A protein surface that mixes acidic and basic side chains poses a problem of placement: a charge that suits one residue may repel its neighbor, and every buried polar group needs a substitute for the water it loses. The target here, a bacterial PRC-barrel domain-containing protein, presented such a surface to an antibody Fv. Nothing was measured; all structures and outcomes are computed predictions.

Target sequence: MRISDLREKEVINCRDCKRLGYVCDIEFDICTGCITHIIVPGPCKIFGILGRDQEYVISCCHIKQIGPDIILVDVDAEKCLVKCE

Starting antibody: VH: EVHLVESGGGLVQPGRSLRLSCAASGFTDDIYRYHWVRQAPGKGLEWVSDIRGDGGSTGYADSVKGRFTVSRDNAKNSLYLQMNSLRGEDTAIYYCAKREQIPGSPGVRVMAVWGQGTTVTVSS VL: DIQMTQSPILLSASVGDRVTITCRASQSINNELNWYQQRTNGSPRLLIYAASNLQSGVPSRFSGSGSGTDFTLTINSLQPDDEADYYCQQDYSTSSVTFGAGTRLEIK

Co-folded model of the target and the binder:
């Protein structure tokens, strides 16, 4: 599986039954080579005029299933929101 | 570094109202939640209410729904708890707590900052 | 609602002892459980987050373990300053926060 394949998958949160969006990036530990988090763009914050300034950072420990078209997670989505730097 | 100071506690008769305040000092982020947690004399901790730092959502324990309203004034860095129709079982120390992101652990938020509490006594 | 059952309610131990406190959730909460300490006349203090991670400034004699429904707080080599009430708290629910009823730890 390539990182580009992940970007074609929609992240669905089973805890609140919401679609969080598509994977845009990952975090990984370069020493171990293990993916630690998946990144999904967050909602627009400033009147919807400009791009997003938040993202969902979701630990791989909370991934329940990776299917062909979806990634199923079990998180509190609000707690996963982080400001983009 | 964030410090929280609660105020507004006191003695009040059943059926009356009281407004608690929680003043936050230091830098605050508008997306982290603030919580009210109370502790009746000799009892454990009971979550009461929370609010997102930007005011975007609120939550309430079933025991206080419809009677208590949480709000935030970002200009004053203050959190409020309006307590209406007070009952004897509302007698407690009321703590304010704030979630903080754990450094180096994005997406992990914990109630790491607590105030000293303010005492509410509901008695005839 | 997620119920948190904490045991024991009261624990008496001596300095140097290893003590454990358990917490059971009424449904799986993954690793989303926190532990707090509250000394007499003090505010709650976060000890452990996400079941097993030590909060900054907390002594290493504290540790947490568990996932799913069963969780344990362990204090190795008990110190006098560890006399306190201890609470678990589930962090899984998006609509509420629930604490265990607490464990009072007394030092003999």
């Amino acid at each position: 599986m390539r990182i580009s394949d992940l970007r074609e998958k929609e992240v669905i949160n089973c805890r609140d039954c919401k679609r969080l969006g598509y994977v845009c990036d990952i975090e990984f530990d370069i020493c171990t080579g293990c993916i630690t988090h998946i990144i999904v763009p967050g909602p627009c914050k400033i009147f919807g005029i400009l791009g997003r300034d938040q993202e969902y950072v979701i630990s791989c420990c909370h991934i329940k299933q990776i299917g062909p078209d979806i990634i199923l997670v079990d998180v509190d989505a609000e707690k996963c929101l982080v400001k983009c730097e | 570094e964030v410090h929280l100071v609660e105020s507004g506690g006191g003695l009040v008769q059943p059926g009356r109202s009281l407004r608690l305040s929680c003043a936050a000092s230091g830098f605050t982020d508008d997306i982290y939640r603030y919580h009210w947690v109370r502790q009746a004399p000799g009892k454990g901790l009971e979550w009461v209410s929370d609010i997102r730092g930007d005011g975007g959502s609120t939550g309430y324990a079933d025991s206080v729904k419809g009677r208590f309203t949480v709000s935030r004034d970002n200009a004053k860095n203050s959190l409020y708890l309006q307590m209406n129709s007070l009952r004897g079982e509302d007698t407690a120390i009321y703590y304010c707590a704030k979630r903080e992101q754990i450094p180096g652990s994005p997406g992990v938020r914990v109630m790491a900052v607590w105030g000293q509490g303010t005492t509410v006594t509901v008695s005839s | 609602d997620i119920q948190m059952t904490q045991s024991p309610i009261l624990l008496s131990a001596s300095v140097g002892d290893r003590v454990t406190i358990t917490c059971r959730a009424s449904q799986s909460i993954n690793n989303e459980l926190n532990w707090y300490q509250q000394r007499t006349n003090g505010s709650p203090r976060l000890l452990i987050y996400a079941a097993s991670n030590l909060q900054s400034g907390v002594p290493s004699r504290f540790s947490g373990s568990g996932s799913g429904t069963d969780f344990t707080l362990t204090i190795n080599s008990l110190q006098p300053d560890d006399e306190a009430d201890y609470y678990c708290q589930q962090d899984y629910s998006t609509s509420s926060v629930t604490f265990g009823a607490g464990t009072r730890l007394e030092i003999k």

The prefixes H: and L: mark the antibody's heavy and light chains, and unprefixed residues belong to the target. Numbering runs sequentially along each chain rather than by an antibody scheme.

In the starting model, H:Arg33 and H:Arg52 formed salt bridges with Glu78, while L:Asp91 paired with its helical neighbor Lys79. L:Glu32 paired with Arg15, and other light-chain residues met Asp74 and Asp76, all in target loops.

Versus the starting design, the H:R33H/H:R99N/L:D91I variant was predicted to be a far weaker binder. It had no reliable docked position, so only the old contacts offered clues. Replacing H:Arg99 removed a positive charge near Lys79, but any relief was probably outweighed by giving up the salt bridges from H:Arg33 to Glu78 and from L:Asp91 to Lys79.

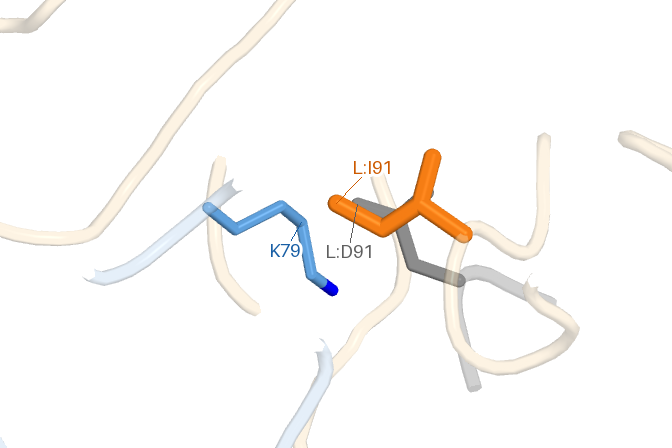
The L:D91I swap beside Lys79, with the old side chain gray, the new one orange and the target blue. Dashes in these pictures mark polar contacts in a single prediction; the description keeps to bonds found in a majority of the models.

L:N30I/L:N31D/L:T94S was evaluated for its effect on binding, and the prediction was favorable. L:Ile30 traded a hydrogen bond to Asp74 for packing against His62 and Asp74, and L:Asp31 turned a glancing contact with His62 into a hydrogen bond. L:Ser94 only grazed Asp76, whereas threonine had rested on it and Arg15. Closer engagement of His62 plausibly explained the gain, and all three swaps were kept.

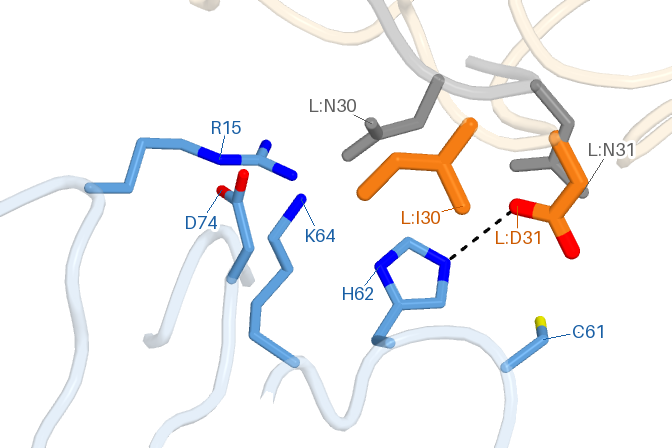
L:N30I/L:N31D near His62, Lys64 and Asp74.

The complex with the L:E32Y/L:D91N/L:Y92F variant was predicted to hold far less tightly than the best design so far, and its arrangement was uncertain. The swaps removed the carboxylates paired with Arg15 and Lys79, along with the tyrosine hydroxyl that could bond to Asp74. Any of these losses might have mattered.

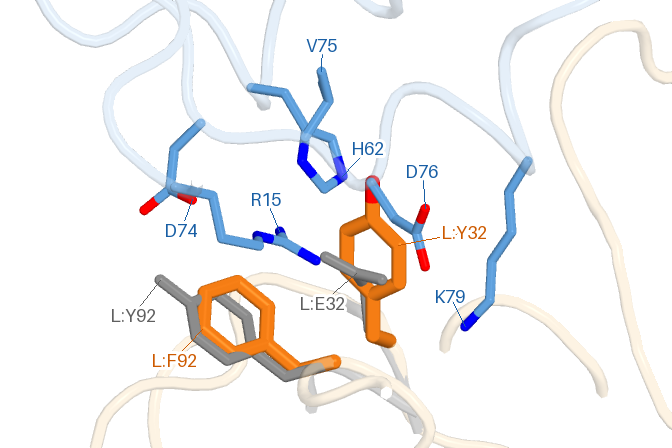
L:E32Y/L:Y92F, laid onto the earlier design's pose, near Arg15, His62, Asp74 and Lys79.

For the L:I30L/L:D91R/L:Y92F variant, the computed strength of binding shrank sharply, again without a dependable structure. Leucine preserved the nonpolar character that had met His62, but arginine put a positive charge in place of the acid paired with Lys79. That reversal was a likely liability, perhaps compounded by the missing hydroxyl of L:Tyr92.

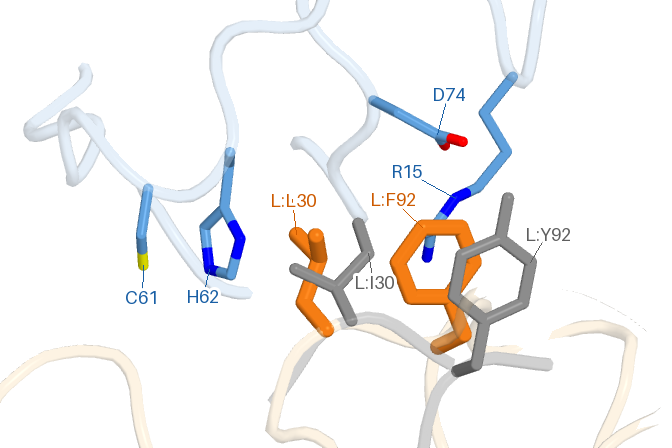
L:I30L/L:Y92F near Arg15, Cys61, His62 and Asp74.

The H:R109Q change helped predicted binding and was carried forward. Arginine had hydrogen-bonded to the backbones of Glu78 and Leu81; glutamine kept the Glu78 bond and still lay against Lys79. A neutral amide probably suited that lysine better than another positive charge. Elsewhere, L:Glu32 gained a salt bridge to Lys79 and L:Ser94 gained hydrogen bonds to Asp76, although L:Tyr92 lost its packing against Asp74.

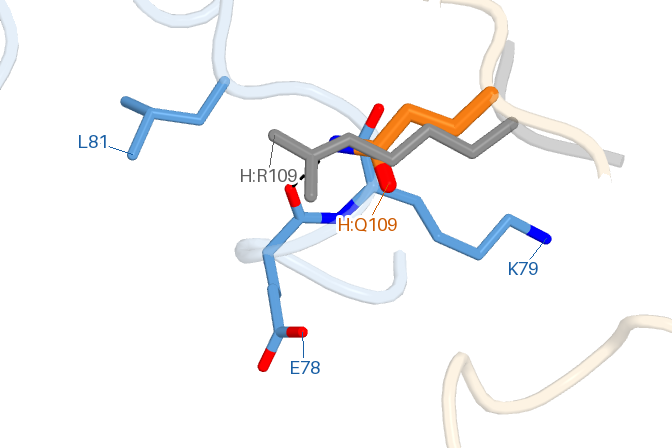
H:R109Q beside Glu78, Lys79 and Leu81.

H:I31W/L:D91V/L:Y92W greatly weakened modelled binding. H:Trp31 spread over Gln54, Leu81 and Lys83, where isoleucine had made little contact. However, L:Val91 kept only the backbone hydrogen bond to Lys79, L:Trp92 no longer hydrogen-bonded to Asp74, and heavy-chain contacts with Glu78 thinned. Added aromatic surface apparently could not replace the polar pairings.

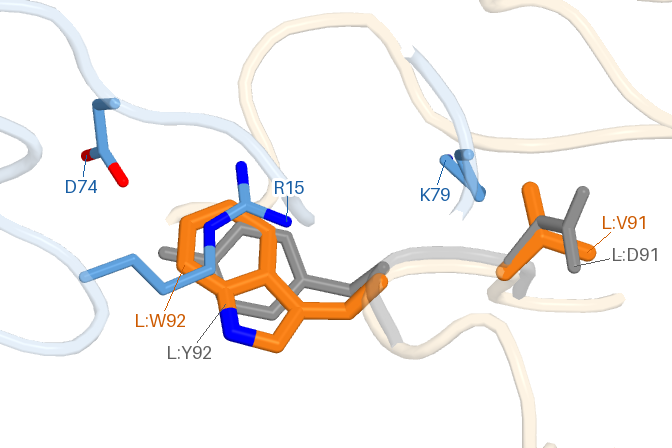
L:D91V/L:Y92W near Arg15, Asp74 and Lys79.

Versus the best design so far, the H:G107S variant was expected to be the weaker binder. Glycine had skimmed Val57, Lys79, Cys80 and Val82. Serine pressed against Val57, while H:Gln109 lost its bond to the Glu78 backbone and L:Ser94 its packing against Lys79. Even a small side chain here may have disturbed the seating of the loops.

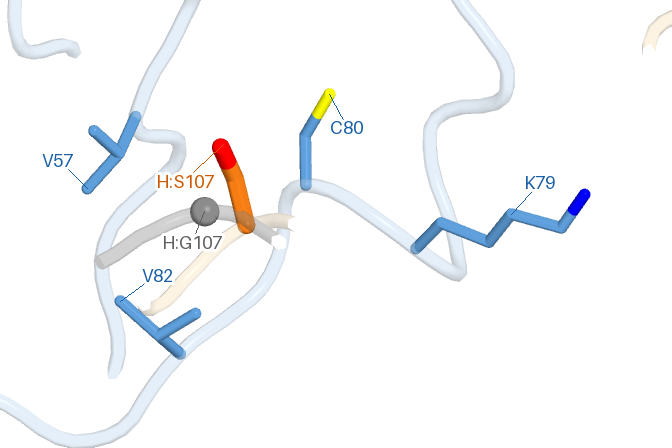
H:G107S among Val57, Lys79, Cys80 and Val82.

When H:V108R/L:I30F/L:S93N was evaluated for binding, the computed verdict was unfavorable. L:Phe30 lay against His62 and Asp74 as isoleucine had, and the other two positions remained in light contact with the target. These similar contacts did not explain the decline.

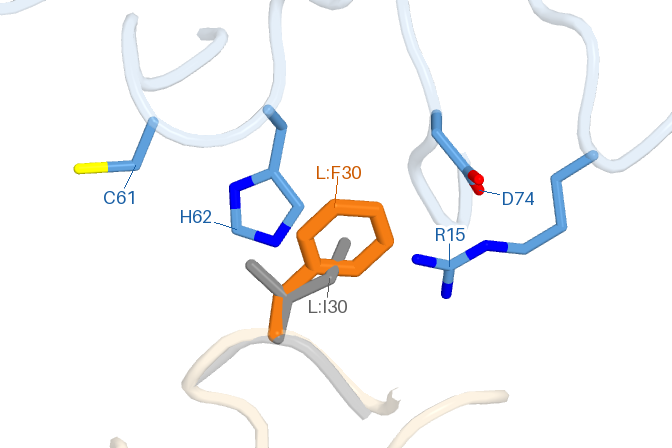
L:I30F near Arg15, Cys61, His62 and Asp74.

The complex with the H:S105R variant was predicted to hold about as tightly as the best design so far. Neither serine nor arginine made a lasting contact with the target, which probably explained the tolerance. The swap was not adopted from this design.

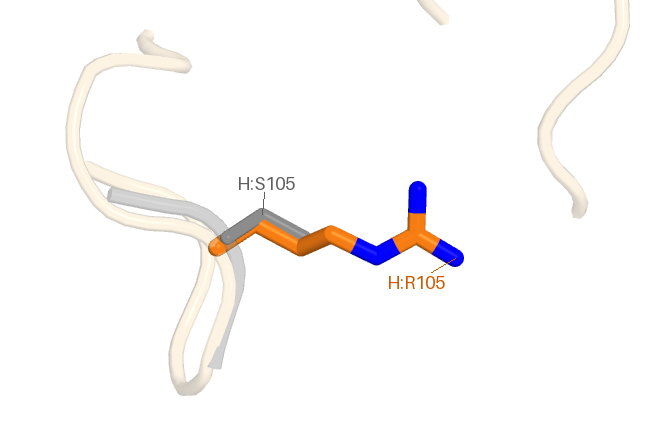
H:S105R, with no target residue close enough to be drawn.

For the H:Y32S/L:D91Q/L:S93Y variant, the predicted strength of binding fell steeply, and the antibody docked differently. H:Ser32 hydrogen-bonded to Lys83, whereas tyrosine had brushed Leu81, but neither L:Gln91 nor L:Tyr93 held a steady contact. Losing the salt bridge from L:Asp91 to Lys79 may have released the original arrangement.

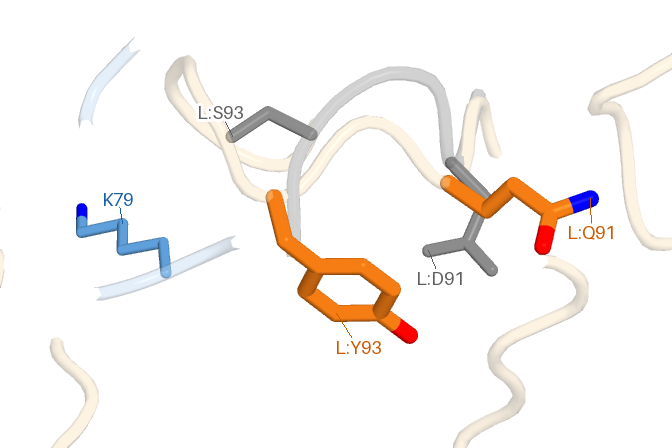
L:D91Q/L:S93Y with Lys79, the old binder laid onto the new pose.

The H:I31D/H:S105R/L:S93Y change helped modelled binding, and all three swaps were retained. L:Tyr93 rested against Arg15, whereas serine had only grazed Asp76 and Lys79, and H:Pro106 gained packing against Val82. H:Asp31 gave up faint contacts with Gln54 and Leu81, and H:Arg105 still had no regular partner. An aromatic ring suits the flat, charged end of arginine, making the tyrosine a plausible contributor. It was never tested alone, however, and had not rescued the preceding design.

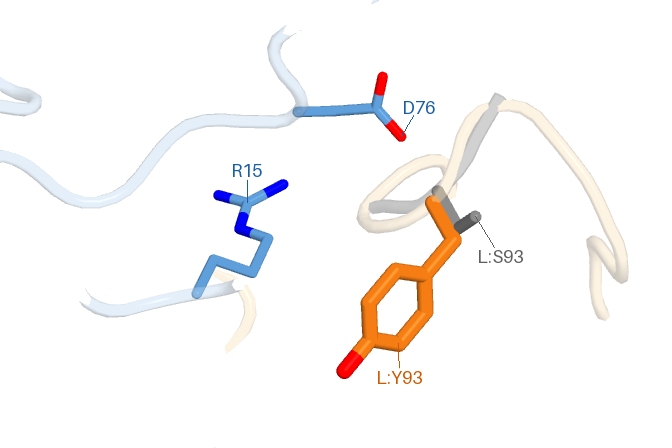
L:S93Y near Arg15 and Asp76.

H:R52G/H:G107A/L:Y92R severely weakened predicted binding. Glycine erased the salt bridge from H:Arg52 to Glu78, and L:Arg92, though paired with Asp74, brought a positive charge close to Arg15. H:Ala107 settled against Val82, adding a side chain where serine had already been unfavorable. New heavy-chain contacts with Val82 and Lys83 apparently could not offset these changes.

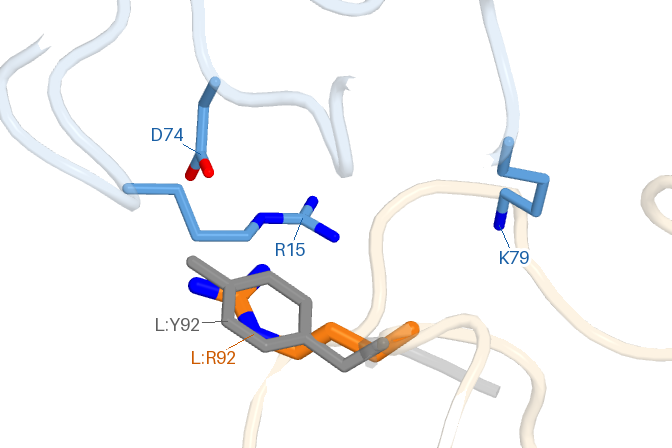
L:Y92R near Arg15, Asp74 and Lys79.

Versus the best design so far, the H:P106F/L:E32N/L:S94G variant was predicted to bind far more weakly, and no trustworthy placement emerged. L:Glu32 had bridged Arg15 and Lys79, L:Ser94 had bonded to Asp76, and H:Pro106 had rested on Val82. The lost charge, the lost hydroxyl or the bulky ring replacing proline could each have contributed.

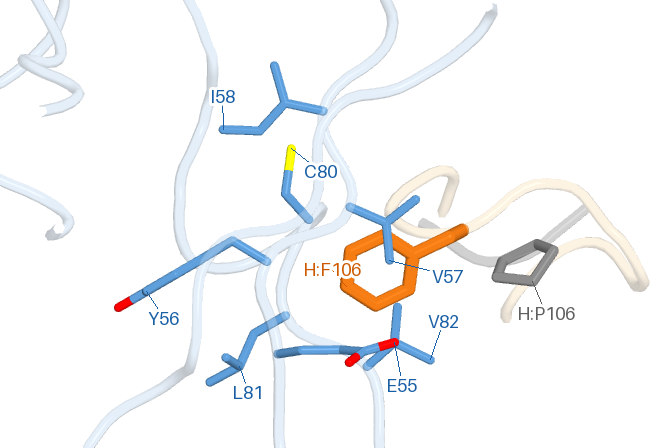
H:P106F, laid onto the earlier design's pose, near Val57, Cys80 and Val82.

H:P106D/L:D31K/L:S94N was assessed for binding, and the prediction was strongly unfavorable. H:Asp106 left Val82 and only brushed His37, while L:Lys31 lost the hydrogen bond to His62. L:Asn94 retained the backbone bond to Asp76 but not the side-chain one. A carboxylate probably suited the valine surface poorly, and new packing of H:Arg105 against Glu27 did not make up for the combined losses.

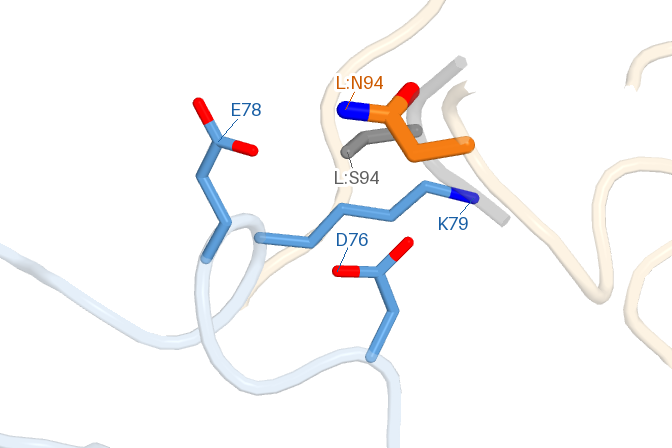
L:S94N near Asp76, Glu78 and Lys79.

The complex with the H:R99K/L:D91E/L:S94Y variant was computed to hold far less tightly than the best design so far. L:Glu91 preserved the charge and the backbone bond to Lys79 but lost the salt bridge, suggesting that side-chain length mattered too. L:Tyr94 gave up the hydrogen bonds to Asp76, H:Lys99 only grazed Lys79, and H:Gln109 no longer lay against that lysine. No single swap could be blamed.

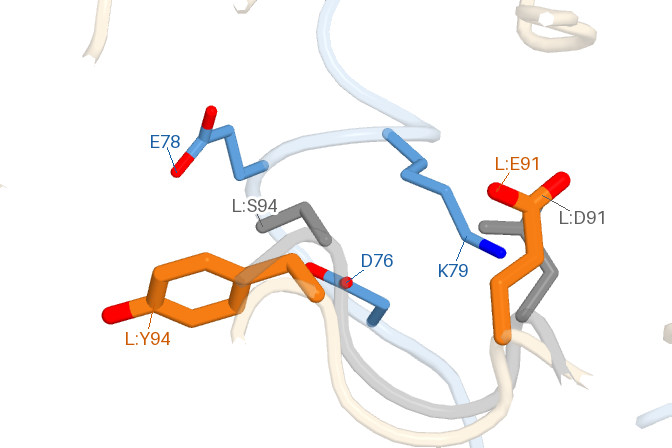
L:D91E/L:S94Y near Asp76, Glu78 and Lys79.

The best design overall combined H:I31D/H:S105R/H:R109Q with L:N30I/L:N31D/L:S93Y/L:T94S. It was predicted to bind far better than the starting antibody, and its interface was modelled with confidence.

Final antibody: VH: EVHLVESGGGLVQPGRSLRLSCAASGFTDDDYRYHWVRQAPGKGLEWVSDIRGDGGSTGYADSVKGRFTVSRDNAKNSLYLQMNSLRGEDTAIYYCAKREQIPGRPGVQVMAVWGQGTTVTVSS VL: DIQMTQSPILLSASVGDRVTITCRASQSIIDELNWYQQRTNGSPRLLIYAASNLQSGVPSRFSGSGSGTDFTLTINSLQPDDEADYYCQQDYYSSSVTFGAGTRLEIK

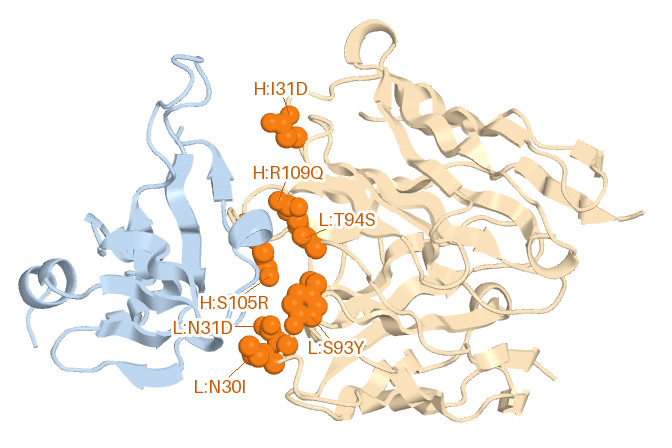
The whole final complex, with the target pale blue, the antibody pale orange and side chains that differ from the start as orange spheres.

For this target, the predictions favored closely matched charges: H:Arg33 and H:Arg52 facing Glu78, the short acid L:Asp91 facing Lys79, and L:Glu32 reaching both Lys79 and Arg15. Every design that replaced L:Asp91 fared far worse, although each also carried other swaps. Around these pairs, they favored neutral H:Gln109 beside Lys79 and hydrogen-bonding side chains at L:Asp31 for His62, L:Tyr92 for Asp74 and L:Ser94 for Asp76. Packing came from L:Ile30 against His62 and Asp74, L:Tyr92 and L:Tyr93 against Arg15, and H:Pro106 against Val82.

Single swaps gave the clearest warnings, against arginine in place of H:Gln109 and serine in place of H:Gly107. Less directly, the predictions argued against removing paired charges, placing a positive charge beside Arg15, or trading polar bonds for bulk.